The starting design is a helical minibinder of 63 residues, modelled against a bacterial DUF3368 domain-containing protein with its first two helices facing the target.

Target sequence: MNAAVTNSTCLIGLERIQQLDMLPQVFTPITISPAVQSEVGISAPWLTIQAPQNRGIVRSLQTQIDEGEAATIALAMELGDVFVILDDLSARRIAQQLQLKVIGTVGMLLRAKQQGIISEVKPILDALTTANFRISEAIVRRAIQLADEE

Starting binder sequence: MSKMERSFEKFKKEHYEKLRELRERGELTRETIEKELKKAIDTHLYLGGDPKYPEEFRKEVLG

Predicted starting complex, target first:
């Protein structure tokens, strides 16, 4: 089972390019915190909303990252053996230090291609860029290379 | 092994070759180590490669 907890950035990006329904094909179940739900306002039957129980961890993490990211990490710690989808560098580094299975939005696209859910990542990366999803050129090139789409 | 898995393995092989080249040239500095570690993190943690590789790389260059 490929469960995931995701932050706002992935949901917003995929919604902007009308690819939100890709996400439940890659991961199931998908959980978000109430903080993330409040931020994105996205409703879907496949989204589970669950508050992290350890509020002390959320408050501690909030000294370094925003509430949505902190709640996302706290949820991932509580759920165990889940992917945590994060794109902010500080949030990813914290999740790595906590030995969580961290992946970014672009990494999720590579996973979707590997699973046959999408045929190419490059058009989706182009759409994200046009929709002002910020991805470094180095990450885009690496993703296209890893996907064998050069 | 899938094409994508082979690409991640190719990255690791070429990355270790880069490390060896930097050592031979005396260019293994704090700045170059951090640059190469960032590549490992981006590729393997962000893009979904081998999640253990960045720590293995760090140990190799600092050990």
């Amino acid at each position: 089972m490929n469960a995931a907890v995701t932050n706002s950035t992935c949901l917003i990006g995929l919604e902007r390019i009308q690819q939100l329904d890709m996400l439940p094909q890659v991961f199931t179940p998908i959980t978000i915190s109430p903080a993330v739900q409040s931020e994105v306002g996205i409703s879907a039957p496949w989204l589970t909303i669950q508050a992290p129980q350890n509020r002390g961890i959320v408050r501690s993490l909030q000294t370094q990252i925003d509430e949505g990211e902190a709640a996302t990490i706290a949820l991932a710690m509580e759920l165990g053996d889940v992917f945590v989808i994060l794109d902010d560098l500080s949030a990813r580094r914290i999740a790595q230090q906590l030995q969580l299975k961290v992946i970014g939005t672009v990494g999720m696209l590579l996973r979707a291609k590997q699973q046959g859910i999408i045929s190419e990542v490059k058009p989706i990366l182009d759409a994200l860029t046009t929709a002002n999803f910020r991805i470094s050129e180095a990450i885009v090139r690496r993703a296209i290379q890893l996907a064998d789409e050069e | 092994m899938s094409k994508m898995e082979r690409s991640f393995e190719k990255f690791k092989k070429e990355h270790y070759e880069k490390l060896r080249e930097l050592r031979e040239r005396g260019e293994l500095t704090r700045e170059t180590i951090e640059k190469e570690l960032k590549k490992a993190i981006d590729t393997h943690l962000y893009l979904g490669g081998d999640p253990k590789y960045p720590e293995e790389f760090r140990k190799e260059v600092l050990g």

Every structure described here is predicted, and every effect on binding is a computational judgement of the modelled interface rather than a measurement.

On binder helix 1, M4 rests against target L110, S7 and F8 against target L146, and F11 against target R142. On helix 2, D42 forms a salt bridge with target R92 and touches target I139, while T43 meets target R142 and L45 meets target Q96. Binder Y46 lies among target D87, R92, G104, V106 and I139, with a hydrogen bond to D87 and a backbone-to-backbone one with G104. Its neighbour L47 sits against target V106, L110, R142 and L146. This design is the first lead, and each variant is built on whichever design is the current lead.

## G to F at position 48

In silico, G to F at position 48 should sharply lower affinity for the target. This binder loop glycine only grazes target I103, and with phenylalanine the binder cannot be placed reliably. The loop may lack room for a ring, or may need glycine's backbone flexibility. The lead is unchanged.

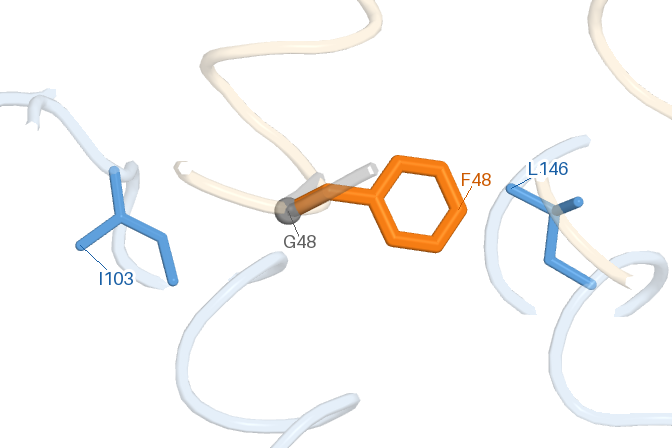
G to F at position 48, with the old side chain in gray, the new one in orange, and target I103 and L146 in blue. Only one of the repeated predictions is pictured each time, with dashes for its possible hydrogen bonds; the text goes by what most predictions agree on, which may be fewer bonds.

## D to H at position 42

With D to H at position 42, the predicted interaction is weakened, so aspartate stays. Histidine lacks the negative charge that pairs binder D42 with target R92. That is a plausible cause, although the new complex is too uncertain for its contacts to be read.

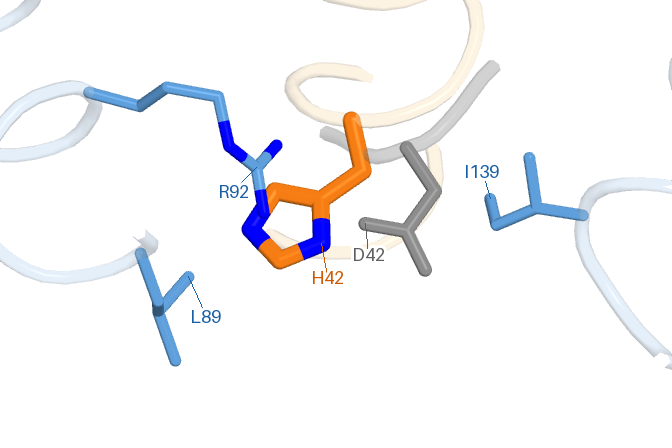
D to H at position 42, with target L89, R92 and I139.

## E to K at position 56

The modelled affinity of the variant with E to K at position 56 probably stays level with the current lead. Neither side chain, on helix 3, holds a lasting contact with the target, which may explain why charge reversal is tolerated. Binder S7 trades contact with target L146 for a backbone hydrogen bond to target R142. The substitution is not kept.

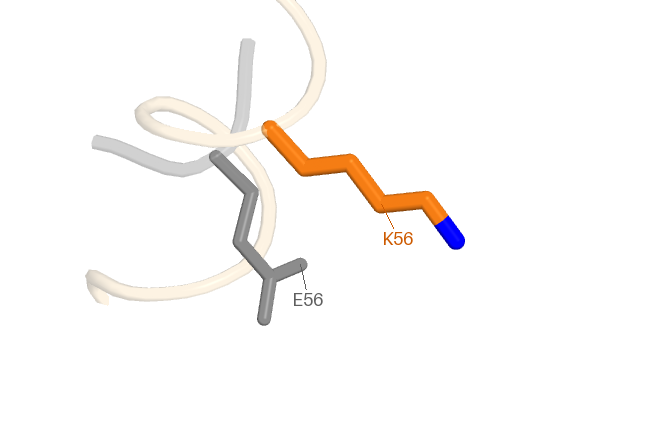
E to K at position 56, with no target residue near enough to draw.

## F to L at position 11

If F to L is made at position 11, the binder is predicted to bind better. Both residues lean from helix 1 onto target R142, and binder M4 now also reaches target L146. The smaller hydrophobic side chain may let the helix settle more comfortably. This variant becomes the current lead.

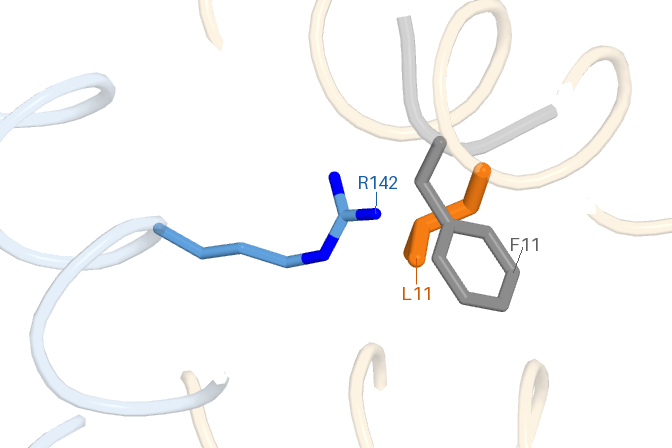
F to L at position 11 beside target R142, with the old binder laid onto the new pose.

## Positions 14, 42 and 46

In silico, combining E to W at position 14, D to A at position 42 and Y to N at position 46 should greatly lower affinity. In the current lead, binder E14 pairs with target R142, while binder D42 touches target L89, makes a backbone hydrogen bond to R92 and pairs with R93. The variant removes both charges along with the Y46 ring, and has no dependable bound structure. No single substitution can be blamed, and none is kept.

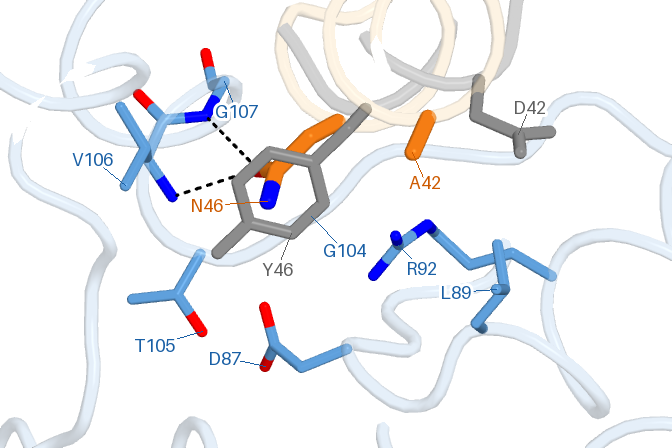
Y to N at position 46 and D to A at position 42, with target residues including D87, R92, G104 and V106.

## T to I at position 43

With T to I at position 43, the computed interaction is preserved. This helix 2 threonine touches target I139 in the current lead, whereas isoleucine touches target R142. One contact appears to stand in for the other, and threonine is retained.

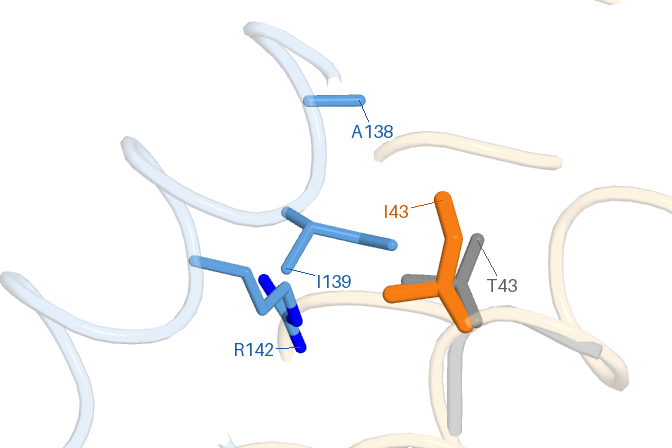
T to I at position 43, with target A138, I139 and R142.

## L to I at position 11

Predicted affinity after L to I at position 11 probably matches the current lead. Isoleucine only brushes target R142, and binder K38 comes near the like charge of target R93, without evident cost. The two similarly sized aliphatic residues seem interchangeable here, and leucine stays.

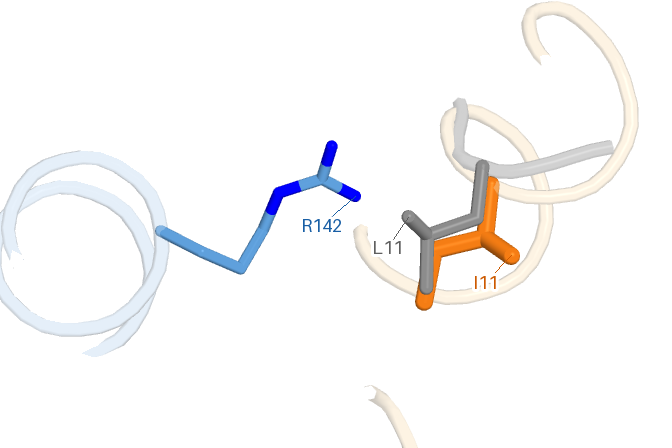
L to I at position 11, with target R142.

## Positions 42, 47 and 48

Given D to N at position 42, L to M at position 47 and G to E at position 48, the binder is expected to bind far worse. Together these remove the charge paired with target R93, reshape the side chain facing target V106 and L110, and put an acid where glycine skimmed target I103 and G107. No trustworthy arrangement emerges, and the effects cannot be separated. All are discarded.

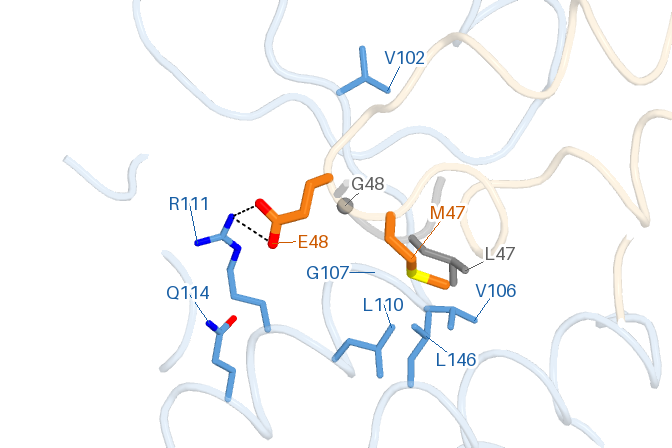
L to M at position 47 and G to E at position 48, with target residues including V106, G107, L110 and L146.

## L to V at position 47

In silico, L to V at position 47 should lower affinity substantially. Binder L47 reaches from the end of helix 2 into a largely nonpolar patch of target V106, L110, R142 and L146. Valine is shorter and branches nearer the backbone, so it may fail to fill that space, though its placement is unresolved. Leucine remains.

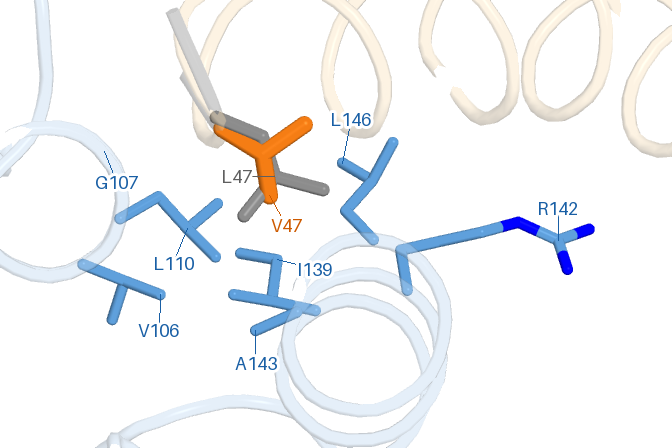
L to V at position 47, with target residues including V106, L110, R142 and L146.

## T to E at position 43

In the variant with T to E at position 43, the modelled interaction holds steady. Glutamate keeps the contact with target I139 and adds a salt bridge to target R142, while binder L47 also reaches I139. These added contacts do not explain the level outcome, and the lead stands.

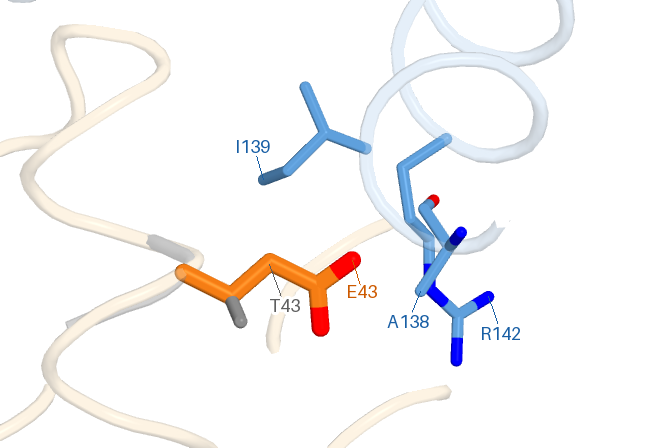
T to E at position 43, with target A138, I139 and R142.

## L to N at position 47

Computed affinity after L to N at position 47 probably sinks far below the current lead. Asparagine is close to leucine in size, but would bring a polar amide against target V106, L110 and L146, where burial is likely to be costly. The binder finds no convincing position, and the variant is dropped.

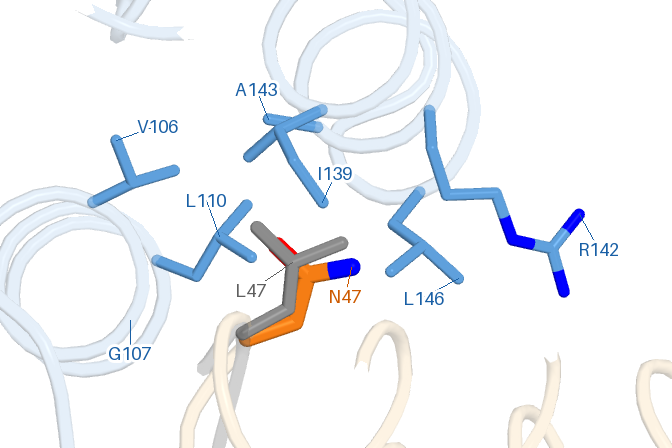
L to N at position 47, with target residues including V106, L110 and L146.

## K to Q at position 38

If K to Q is made at position 38, the binder is predicted to bind more tightly. Lysine on helix 2 lies against target R93, which is also positively charged. Glutamine keeps that contact and adds a hydrogen bond to target Q96, so both reduced repulsion and the new bond may contribute. This variant becomes the current lead.

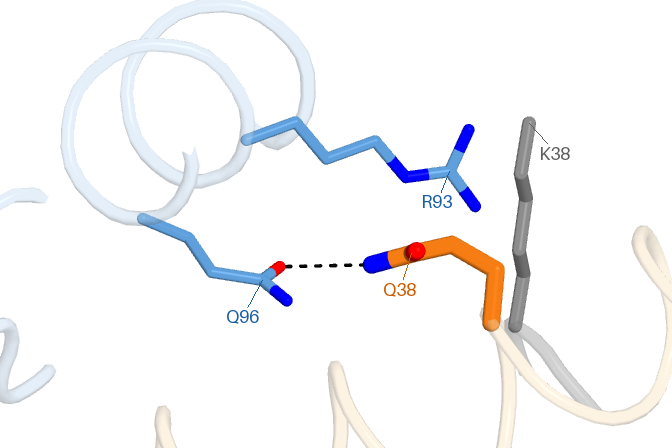
K to Q at position 38, with target R93 and Q96.

## L to D at position 11

In silico, L to D at position 11 should reduce affinity. Aspartate forms a salt bridge with target R142, but binder E14 loses its own. The binder shifts, with M4 leaving target L146 for L110, K113 and A147, and binder Q38 leaving target R93. The new ion pair seems merely to replace another while sacrificing nonpolar contact, so leucine stays.

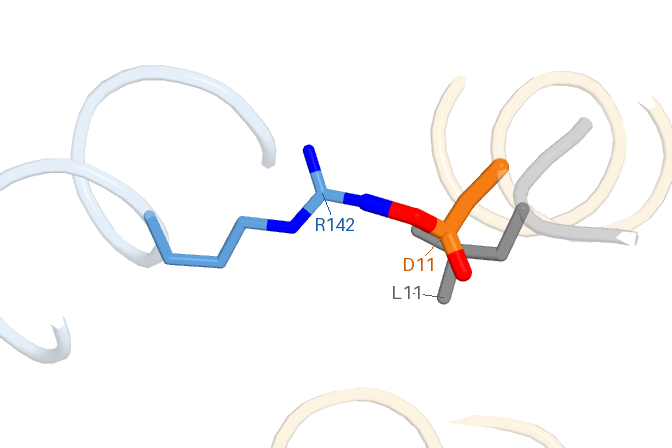
L to D at position 11 beside target R142, with the old binder laid onto the new pose.

## L to H at position 47

With L to H at position 47, the predicted interaction is severely weakened. Leucine here contacts target V106, L110, I139, R142 and L146, whereas histidine yields no well-defined complex. Its flat, polar ring presumably fits poorly, and with valine and asparagine it suggests that both shape and hydrophobicity matter. The lead is unchanged.

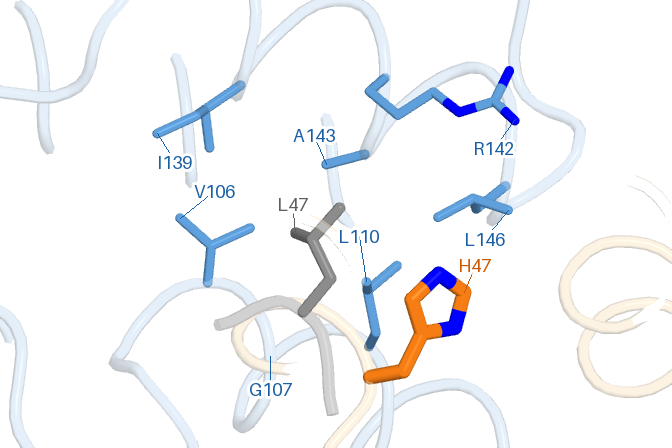
L to H at position 47, with target residues including V106, L110, I139 and L146.

## L to F at position 11

Modelled affinity after L to F at position 11 probably falls below the current lead. The restored ring touches target R142 and L146, but binder M4 loses L146. This agrees with the earlier comparison of these residues and suggests that the extra bulk is unhelpful. Leucine is retained.

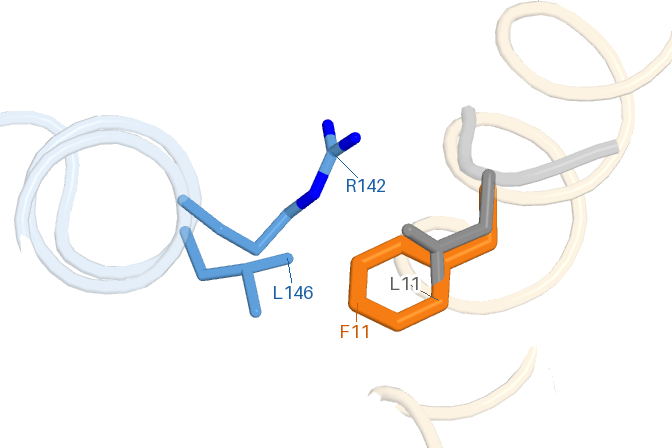
L to F at position 11 beside target R142 and L146, with the old binder laid onto the new pose.

## R to L at position 58

Given R to L at position 58, the binder is expected to bind worse. Arginine on helix 3 just reaches target Q96, and leucine has no persistent target contact. Binder F8 gains target L146, binder I41 gains target Q96, and binder Y46 adds a backbone bond with target G107, while binder T43 loses target I139. The contacts offer no clear explanation, and arginine stays.

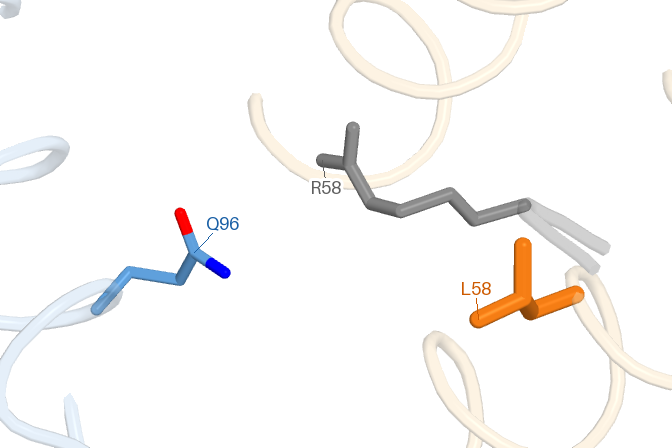
R to L at position 58, with target Q96.

## Q to E at position 38

In silico, Q to E at position 38 should lower affinity. Although an acid might seem suited to target R93, glutamate loses the contacts with both R93 and Q96. Binder D42 also exchanges its contacts with target L89, R92 and R93 for a salt bridge to R92, perhaps because acids one helical turn apart repel. Glutamine is kept.

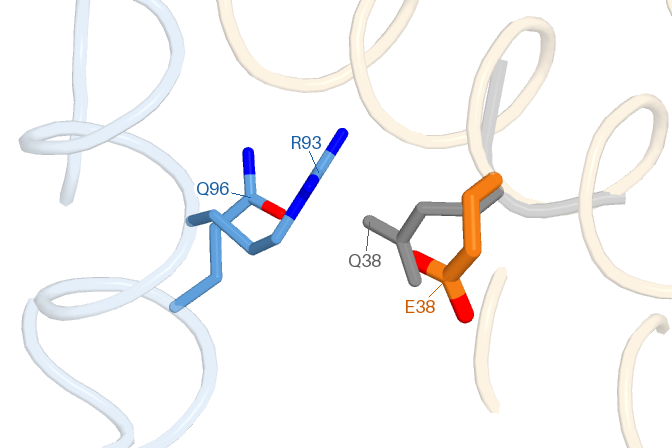
Q to E at position 38, with target R93 and Q96.

## Positions 7, 10 and 44

With S to D at position 7, K to R at position 10 and H to W at position 44, the computed interaction is strengthened. Binder D7 touches target L146, as serine did. Where lysine only skimmed target R142 and Q145, binder R10 rests on Q145 and pairs with target E150, despite lying near the positive R142. Binder W44 grazes L146, whereas histidine made no sustained contact.

Elsewhere, binder K3 gains a hydrogen bond to the backbone of target L146, and binder T43 and L47 gain target R142 and A143, respectively. Binder M4 loses L146, and binder Q38 loses target R93 and Q96. The new salt bridge may help, but no substitution is tested alone. All three enter the current lead.

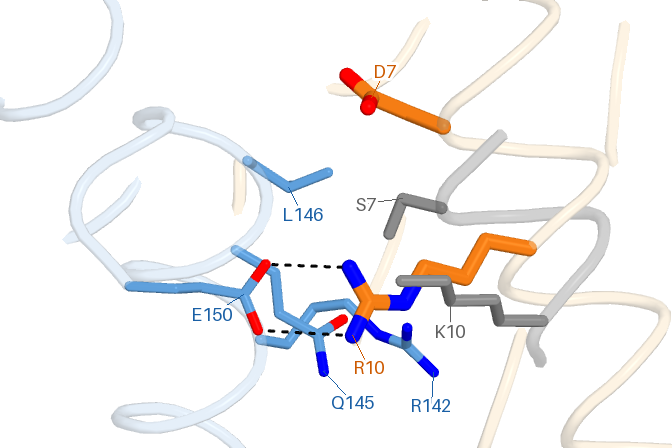
K to R at position 10 and S to D at position 7, with target R142, Q145, L146 and E150.

## D to T at position 7

Predicted affinity after D to T at position 7 probably drops below the current lead. Threonine still touches target L146, but binder K3 swaps its hydrogen bond to that residue's backbone for simple contact. Binder W44 settles against L146 and binder Q38 regains its bond to target Q96, without compensating. Aspartate may help orient K3, and it is retained.

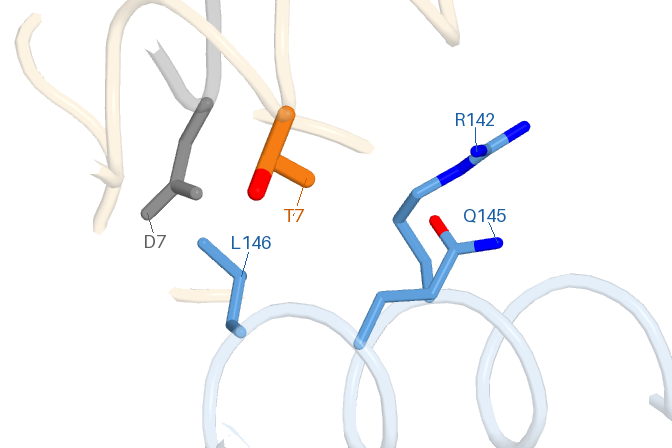
D to T at position 7, with target R142, Q145 and L146.

## The resulting design and the target's preferences

The best design carries S to D at position 7, K to R at position 10, F to L at position 11, K to Q at position 38 and H to W at position 44. Its interface is modelled with confidence, and it is predicted to bind far better than the start.

Final binder sequence: MSKMERDFERLKKEHYEKLRELRERGELTRETIEKELQKAIDTWLYLGGDPKYPEEFRKEVLG

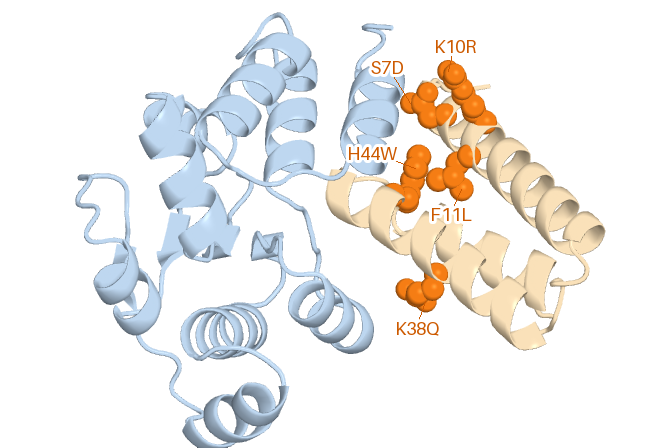
The whole final complex, with the target in pale blue, the binder in pale orange and the side chains that differ from the start as orange spheres.

The predictions favor an interface centred on binder helix 2. The clearest preference is for leucine at position 47, against target V106, L110, R142, A143 and L146, where the shorter and more polar replacements fare much worse. Beside it, binder Y46 supplies an aromatic surface and hydrogen bonds to target D87 and G104, although it is never varied alone. An acid appears to suit position 42, near target R92 and R93, and glycine is preferred to a bulky ring at position 48. Neutral glutamine outperforms both lysine and glutamate at position 38, though its contacts do not persist in the final model.

On helix 1, the predictions favor a medium-sized aliphatic residue at position 11 against target R142, rather than an aromatic or acidic one, and aspartate over threonine at position 7. Around these, binder K3, R10 and E14 pair with target D148, E150 and R142, respectively. Positions 43 and 56 tolerate the changes tried, whereas leucine in place of binder R58 is best avoided. Further acids facing target R142 bring no predicted gain, so complementary charges are best placed around the nonpolar contacts while leaving those contacts intact.